User: A lysine on a helix of the CRISPR-associated endoribonuclease Cas2 faces this antibody Fv, with an acidic loop further along the site. How do mutations in the Fv affect binding?

Target: MRGKPLRYVICYDIPDDKRRIKVARCLDGYGDRVQFSVFEALIDNTLMERLAGELEELIDEAEDSVRIYPMCSSCAAKVRKLGVMQPGPEVGEEIVFIV

Starting Fv: VH: EVQLVQSGAEVKKPGESLKISCKGSGYTFTNFLIAWVRQMPGKGLEWMGMIDALDSSIRYSPSFQGQVTISADKSITTAYLQWSSLKASDTAMYYCARVRPVKSRIYDYWGQGTLVTVSS VL: DIVMTQTPLSSPVTLGQPASISCRSSQSLVEKYGRNLLSWLQQRPGQPPRLLIYKASTRASGVPDRFSGSGAGTDFTLKISRVEAEDVGVYYCMQVLQYPHTFGGGTKVEIK

Predicted starting complex, target first:
Amino acid sequence: MRGKPLRYVICYDIPDDKRRIKVARCLDGYGDRVQFSVFEALIDNTLMERLAGELEELIDEAEDSVRIYPMCSSCAAKVRKLGVMQPGPEVGEEIVFIV
Amino acid sequence: EVQLVQSGAEVKKPGESLKISCKGSGYTFTNFLIAWVRQMPGKGLEWMGMIDALDSSIRYSPSFQGQVTISADKSITTAYLQWSSLKASDTAMYYCARVRPVKSRIYDYWGQGTLVTVSS
Amino acid sequence: DIVMTQTPLSSPVTLGQPASISCRSSQSLVEKYGRNLLSWLQQRPGQPPRLLIYKASTRASGVPDRFSGSGAGTDFTLKISRVEAEDVGVYYCMQVLQYPHTFGGGTKVEIK
């Protein structure tokens, strides 16, 4: 019914610390953090609409901004990465080594 | 589906303690605030206070500061309202409500209410 | 504390006719971005409150379009364009501009 998954880039600017943490936690359930305020998610349209609805419940329309960029597969293959490539540790790796 | 399910009705005597609960489901509990609202029999609504489920920070109405304790246990997605020593004037219906973390504070879902009766 | 005053106390209405409820605050509810932080709640007999309107004029999800909110500053109005049997209950305004959040005294809508 819904289309095949696309790669989305989700970036945000949220001045309030508590709202920003809540938005980041929401995004962690859909994709991976690639920069401080940037996530990537490989999800279908149904999940993207659900994510957008959840984000609308969390953000303040007067102070916060969120941009969601869909990437086609050919465009996703052309992404250039400069500088530090790995934004953060895998959850499983971090848990294993902390014990 | 978002639900707030409150603990059942209570009949108590003056001087007794009480802790009532509000369990949230169908959403990420730590993303929202929970407010407590009192409605005395035949009367309107009174705001008691609010807790942010993320960090347990609390705001009390001055009328209720020191009279009740608001708390939350995020591991079981539950907020609480507690009295150390009930008075007959505490007889009321108590509601919890989910509040969005935006400055415009939107009370979008409400629990079914908990009737507390305090009588000798 | 911001005092919220509602009128009328009771509003008997013929089925299918409009109803209008007034709410006045003791100080302006406008915040720095120009939003009016006023909500309307409906409490049907024996039920918990339900959100109808927030930010003075925005309908909550699932609320019929016969409900509308208007006003700014200190004077606000809730209108029901055509009252239905299910609209019986008490309506409250609530300011969420500053703590403590405060409610109006309520307006009972009933079918005559």

Advisor: Every structure and outcome here is computed rather than measured. HC and LC mark the binder's heavy and light chains, and numbering is sequential along each chain. Each round is compared with the reference, the best design so far.

User: With aspartate in place of HC Asn31 and phenylalanine in place of LC Tyr33, does the Fv hold on as well as before?

Advisor: No, it is predicted to hold less well. In the reference, HC Asn31 rests against target Lys22 and Leu58, while LC Tyr33 touches target Ala62 and hydrogen-bonds to Glu63. Phenylalanine lacks the hydroxyl for that bond, but the variant has no reliable pose, and neither mutation can be singled out.

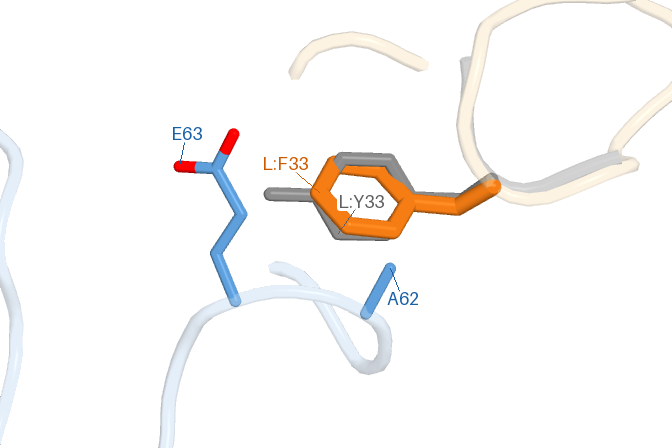
Phenylalanine (orange) in place of LC Tyr33 (gray), overlaid on the reference pose beside target Ala62 and Glu63 (blue). Only one of the repeated predictions is pictured each time, with dashes for its possible hydrogen bonds; the text goes by what most predictions agree on, which may be fewer bonds.

User: Do glutamate in place of HC Thr30 and serine in place of HC Val102 weaken the interaction?

Advisor: No, the predicted interaction tightens greatly, and both enter the reference. Valine lay against target Ile59 and Asp60, whereas serine hydrogen-bonds to Asp60 and Glu61, plausibly suiting this acidic loop better. LC Arg35 and LC Lys55 also gain packing there. HC position 30 only grazes target Lys22 and Arg25 either way, but the credit stays with the pair.

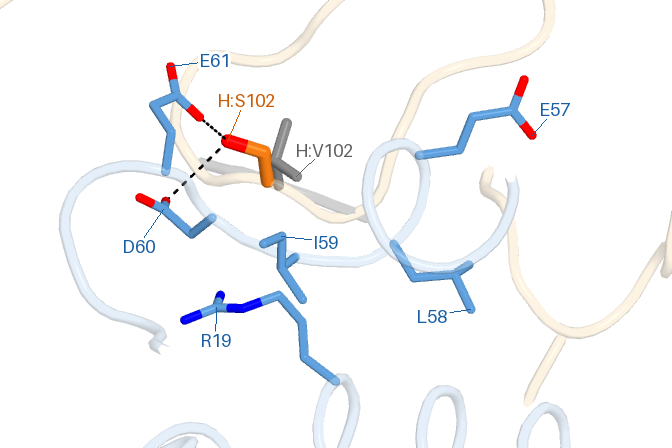
Serine in place of HC Val102, near target Ile59, Asp60 and Glu61.

User: Suppose asparagine goes in place of LC Tyr33. What happens?

Advisor: Little change is predicted, so the reference stays. Contact with target Ala62 survives while packing against Glu63 goes, suggesting the ring is dispensable.

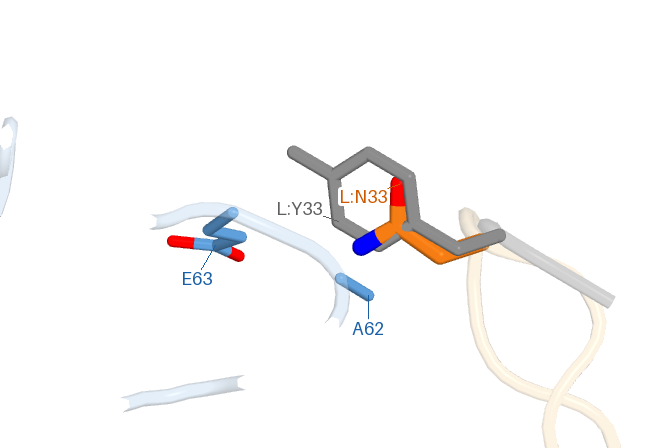
Asparagine in place of LC Tyr33, with target Ala62 and Glu63.

User: Before I order asparagine in place of HC Asp55 and glutamine in place of LC Lys32, do they hurt binding?

Advisor: Yes, predicted binding suffers badly, with no dependable pose. HC Asp55 forms a salt bridge with target Lys18 in the reference, while LC Lys32 merely brushes target Glu63. Losing the bridge is a plausible cause, though this round doesn't isolate it.

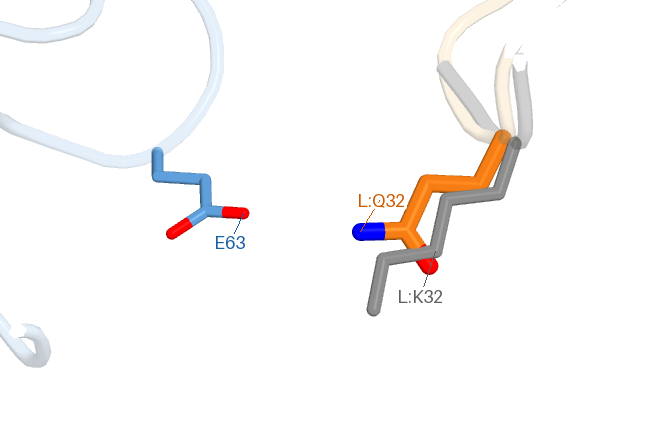
Glutamine in place of LC Lys32, overlaid on the reference pose near target Glu63.

User: Does the Fv keep its hold with glycine in place of HC Ser104?

Advisor: No, its modelled hold is far weaker and its placement uncertain. Serine hardly touches target Asp60 and Glu61, so contacts don't explain this. Glycine may make the binding loop too flexible.

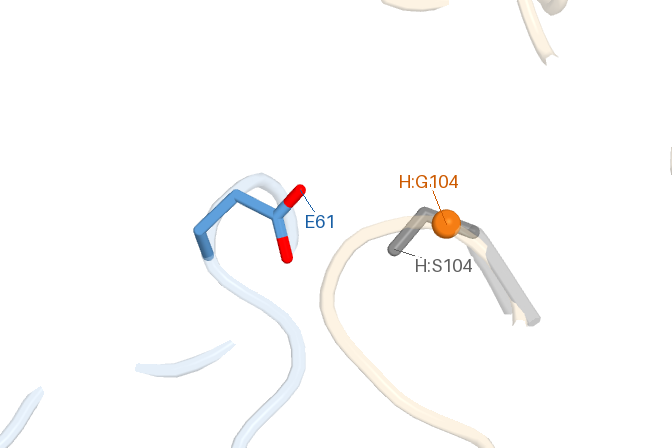
Glycine in place of HC Ser104, overlaid on the reference pose near target Glu61.

User: Does asparagine in place of LC Lys55 weaken the interaction?

Advisor: No, the computed interaction is essentially unaffected, and lysine stays. Its packing and salt bridge with target Glu61 give way to a hydrogen bond, which apparently suffices.

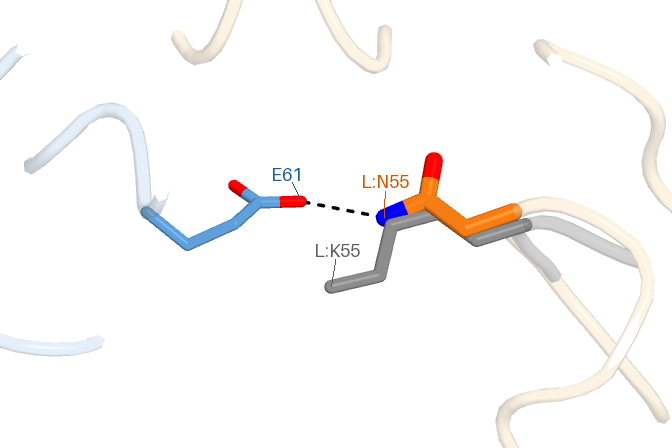
Asparagine in place of LC Lys55, with target Glu61.

User: What would glutamine in place of LC Arg35 do?

Advisor: Binding is expected to weaken sharply, and no clear pose emerges. Arginine forms salt bridges with target Asp60 and Glu61 and leans on Ala62. Shorter, neutral glutamine presumably cannot replace that charge pairing.

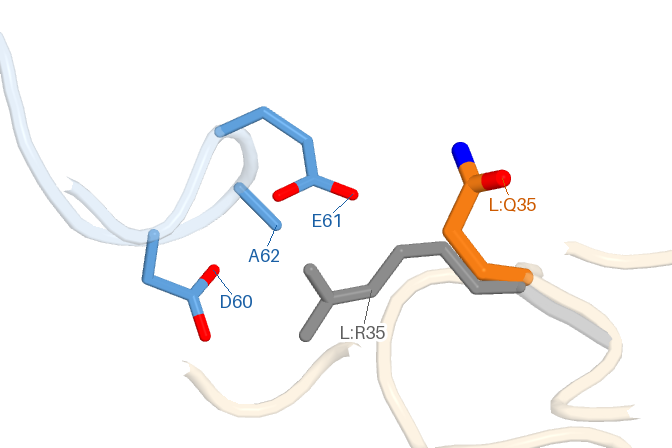
Glutamine in place of LC Arg35, overlaid on the reference pose beside target Asp60, Glu61 and Ala62.

User: Before tryptophan in place of HC Asn31 goes on the order sheet, does it hurt?

Advisor: Yes, predicted binding suffers greatly. The pose shifts, with tryptophan meeting target Ile21, Glu94 and Val96 instead of Lys22 and Leu58. HC Phe32 loses target Leu58, HC Asp52 its bridge to target Lys18, and HC Ser102 its bond to target Glu61. The ring seems too bulky for the original spot.

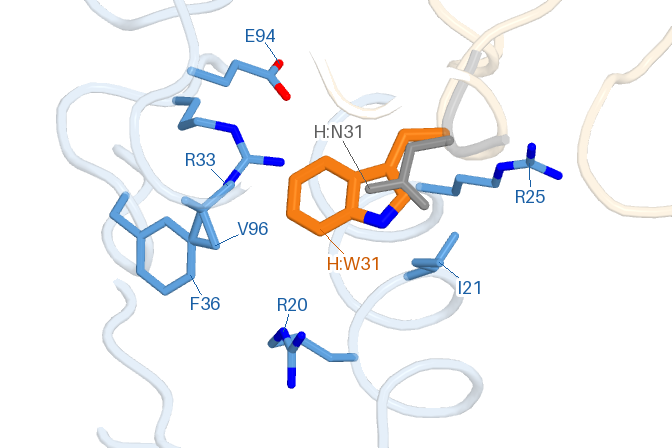
Tryptophan in place of HC Asn31, with the old binder overlaid on the new pose near target Ile21, Glu94 and Val96.

User: With isoleucine in place of HC Asp52, does the Fv hold as well?

Advisor: No, it is predicted to hold far less well and cannot be placed reliably. Aspartate pairs with target Lys18 and Lys22, and a hydrocarbon side chain probably leaves their charges poorly compensated.

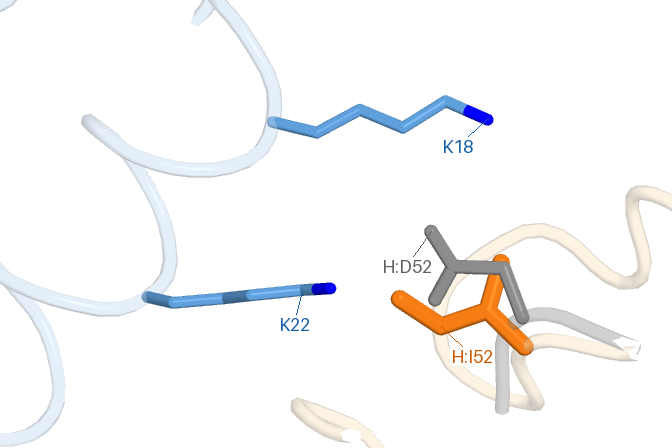
Isoleucine in place of HC Asp52, overlaid on the reference pose beside target Lys18 and Lys22.

User: Does leucine in place of HC Asn31 weaken the interaction?

Advisor: No, the modelled interaction tightens, making this the reference. Leucine keeps target Lys22 and Leu58 and adds Arg25 and Cys26. HC Leu54 also reaches target Arg25, although HC Ser102 loses its bond to target Glu61. Leucine seems to offer more nonpolar packing without tryptophan's bulk.

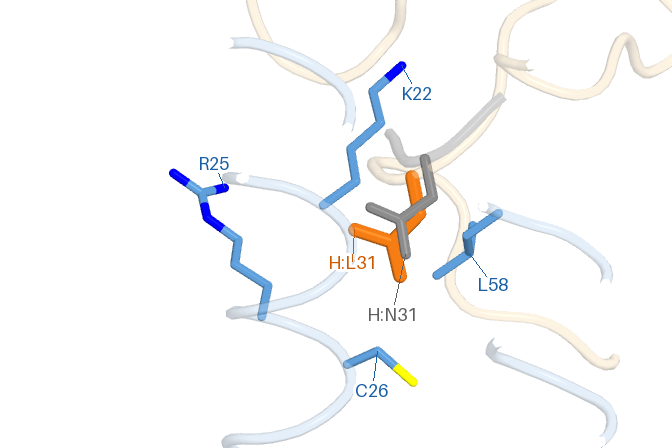
Leucine in place of HC Asn31, among target Lys22, Arg25, Cys26 and Leu58.

User: Suppose we put lysine in place of HC Arg100 and glutamine in place of LC Arg35. What follows?

Advisor: Predicted binding falls steeply, leaving no trustworthy pose. In the reference, HC Arg100 lies against target Glu57, and LC Arg35 bridges target Asp60 and Glu61. The glutamine was damaging alone and could explain this, so the lysine's effect is unknown.

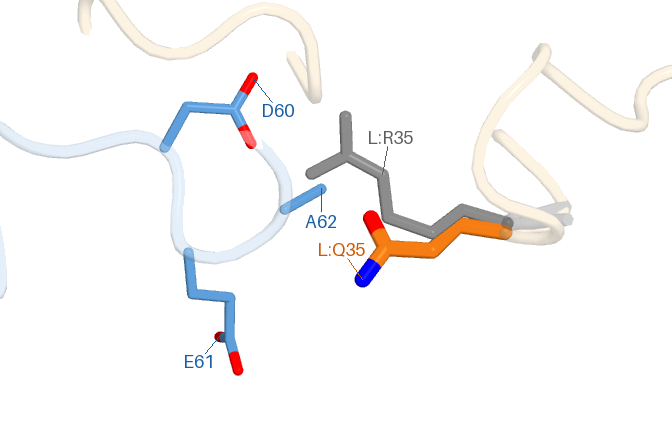
Glutamine in place of LC Arg35, with target Asp60, Glu61 and Ala62.

User: Before I order aspartate in place of HC Ser57, does it hurt binding?

Advisor: No, it is actually predicted to help, and it joins the reference. A hydrogen bond to target Lys18 becomes a salt bridge. Alongside HC Asp52 and HC Asp55, the added charge likely complements that lysine better.

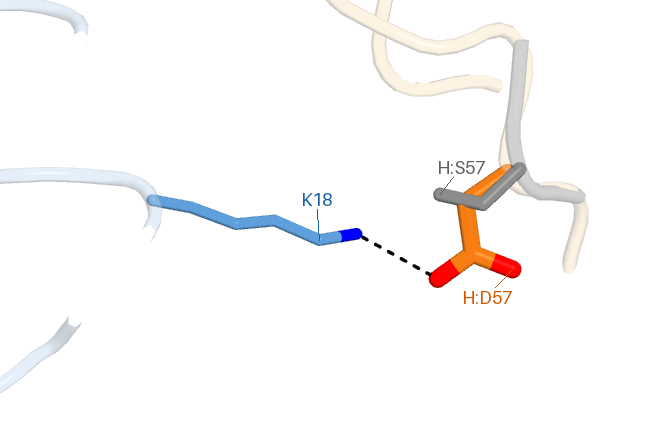
Aspartate in place of HC Ser57, with target Lys18.

User: Does the Fv hold as well with glutamate in place of HC Asp52?

Advisor: No, its computed hold is weaker. The bridges to target Lys18 and Lys22 persist, with added packing, but HC Leu54 loses target Ile21. The longer side chain may nudge the loop aside, so length appears to matter as well as charge.

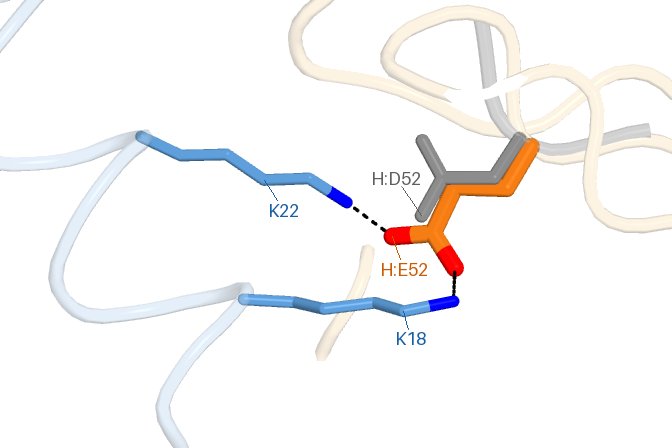
Glutamate in place of HC Asp52, with target Lys18 and Lys22.

User: Do proline in place of HC Ala53 and aspartate in place of LC Glu31 weaken the interaction?

Advisor: No, the prediction is essentially unchanged, and neither is kept. Neither position steadily touches Cas2 before or after, though HC Leu31 gains a backbone hydrogen bond with target Lys22.

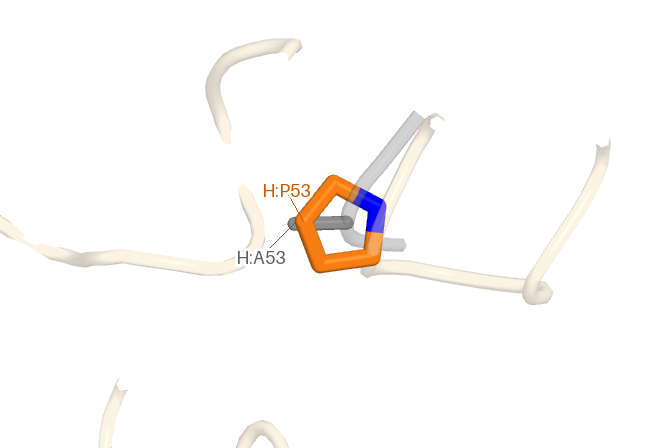
Proline in place of HC Ala53, with no target residue close enough to draw.

User: What would happen with phenylalanine in place of HC Leu54?

Advisor: Little change is expected, so leucine stays. The ring keeps target Ile21 and Lys22 and trades Arg25 for Lys18. HC Leu31 gains a backbone bond with target Lys22, and HC Lys74 no longer sits near the like charge of target Arg25, without evident net benefit.

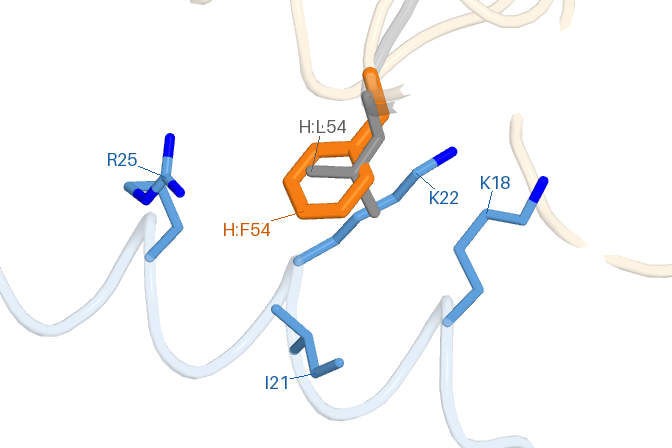
Phenylalanine in place of HC Leu54, among target Lys18, Ile21, Lys22 and Arg25.

User: Which design comes out best, and what does this target want?

Advisor: The best has glutamate in place of HC Thr30, leucine in place of HC Asn31, aspartate in place of HC Ser57 and serine in place of HC Val102. Its predicted binding is far better than the start's, with a confidently modelled interface in which HC Glu30 forms a salt bridge with target Arg25.

Final Fv: VH: EVQLVQSGAEVKKPGESLKISCKGSGYTFELFLIAWVRQMPGKGLEWMGMIDALDSDIRYSPSFQGQVTISADKSITTAYLQWSSLKASDTAMYYCARVRPSKSRIYDYWGQGTLVTVSS VL: DIVMTQTPLSSPVTLGQPASISCRSSQSLVEKYGRNLLSWLQQRPGQPPRLLIYKASTRASGVPDRFSGSGAGTDFTLKISRVEAEDVGVYYCMQVLQYPHTFGGGTKVEIK

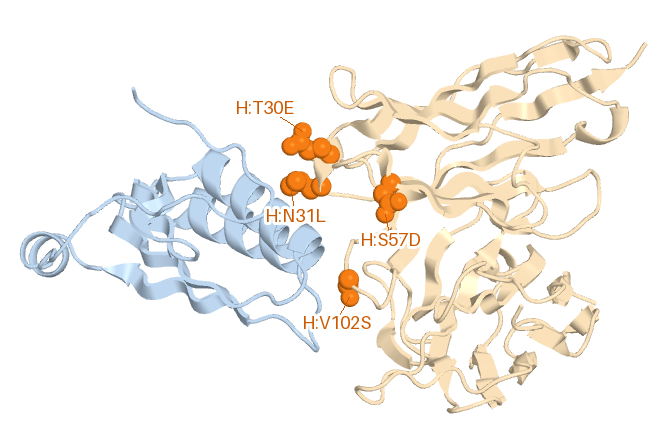
The final complex, with Cas2 pale blue, the Fv pale orange and side chains that differ from the start as orange spheres.

The predictions favor acids facing the basic helix: aspartates at HC 52, 55 and 57 around target Lys18, with HC Asp52 also reaching target Lys22. Nearby, they favor a medium-sized hydrophobic residue at HC 31 and accept leucine or phenylalanine at HC 54. At the acidic loop, they favor LC Arg35, HC Ser104 and HC Ser102, the last supported only together with HC Glu30. HC Arg98 and HC Lys103 bridge target Glu57 and Glu63 respectively, but are never varied. LC 33 and 55 each tolerate asparagine.

They disfavor removing the charge at LC 35, a longer or nonpolar side chain at HC 52, tryptophan at HC 31 and glycine at HC 104.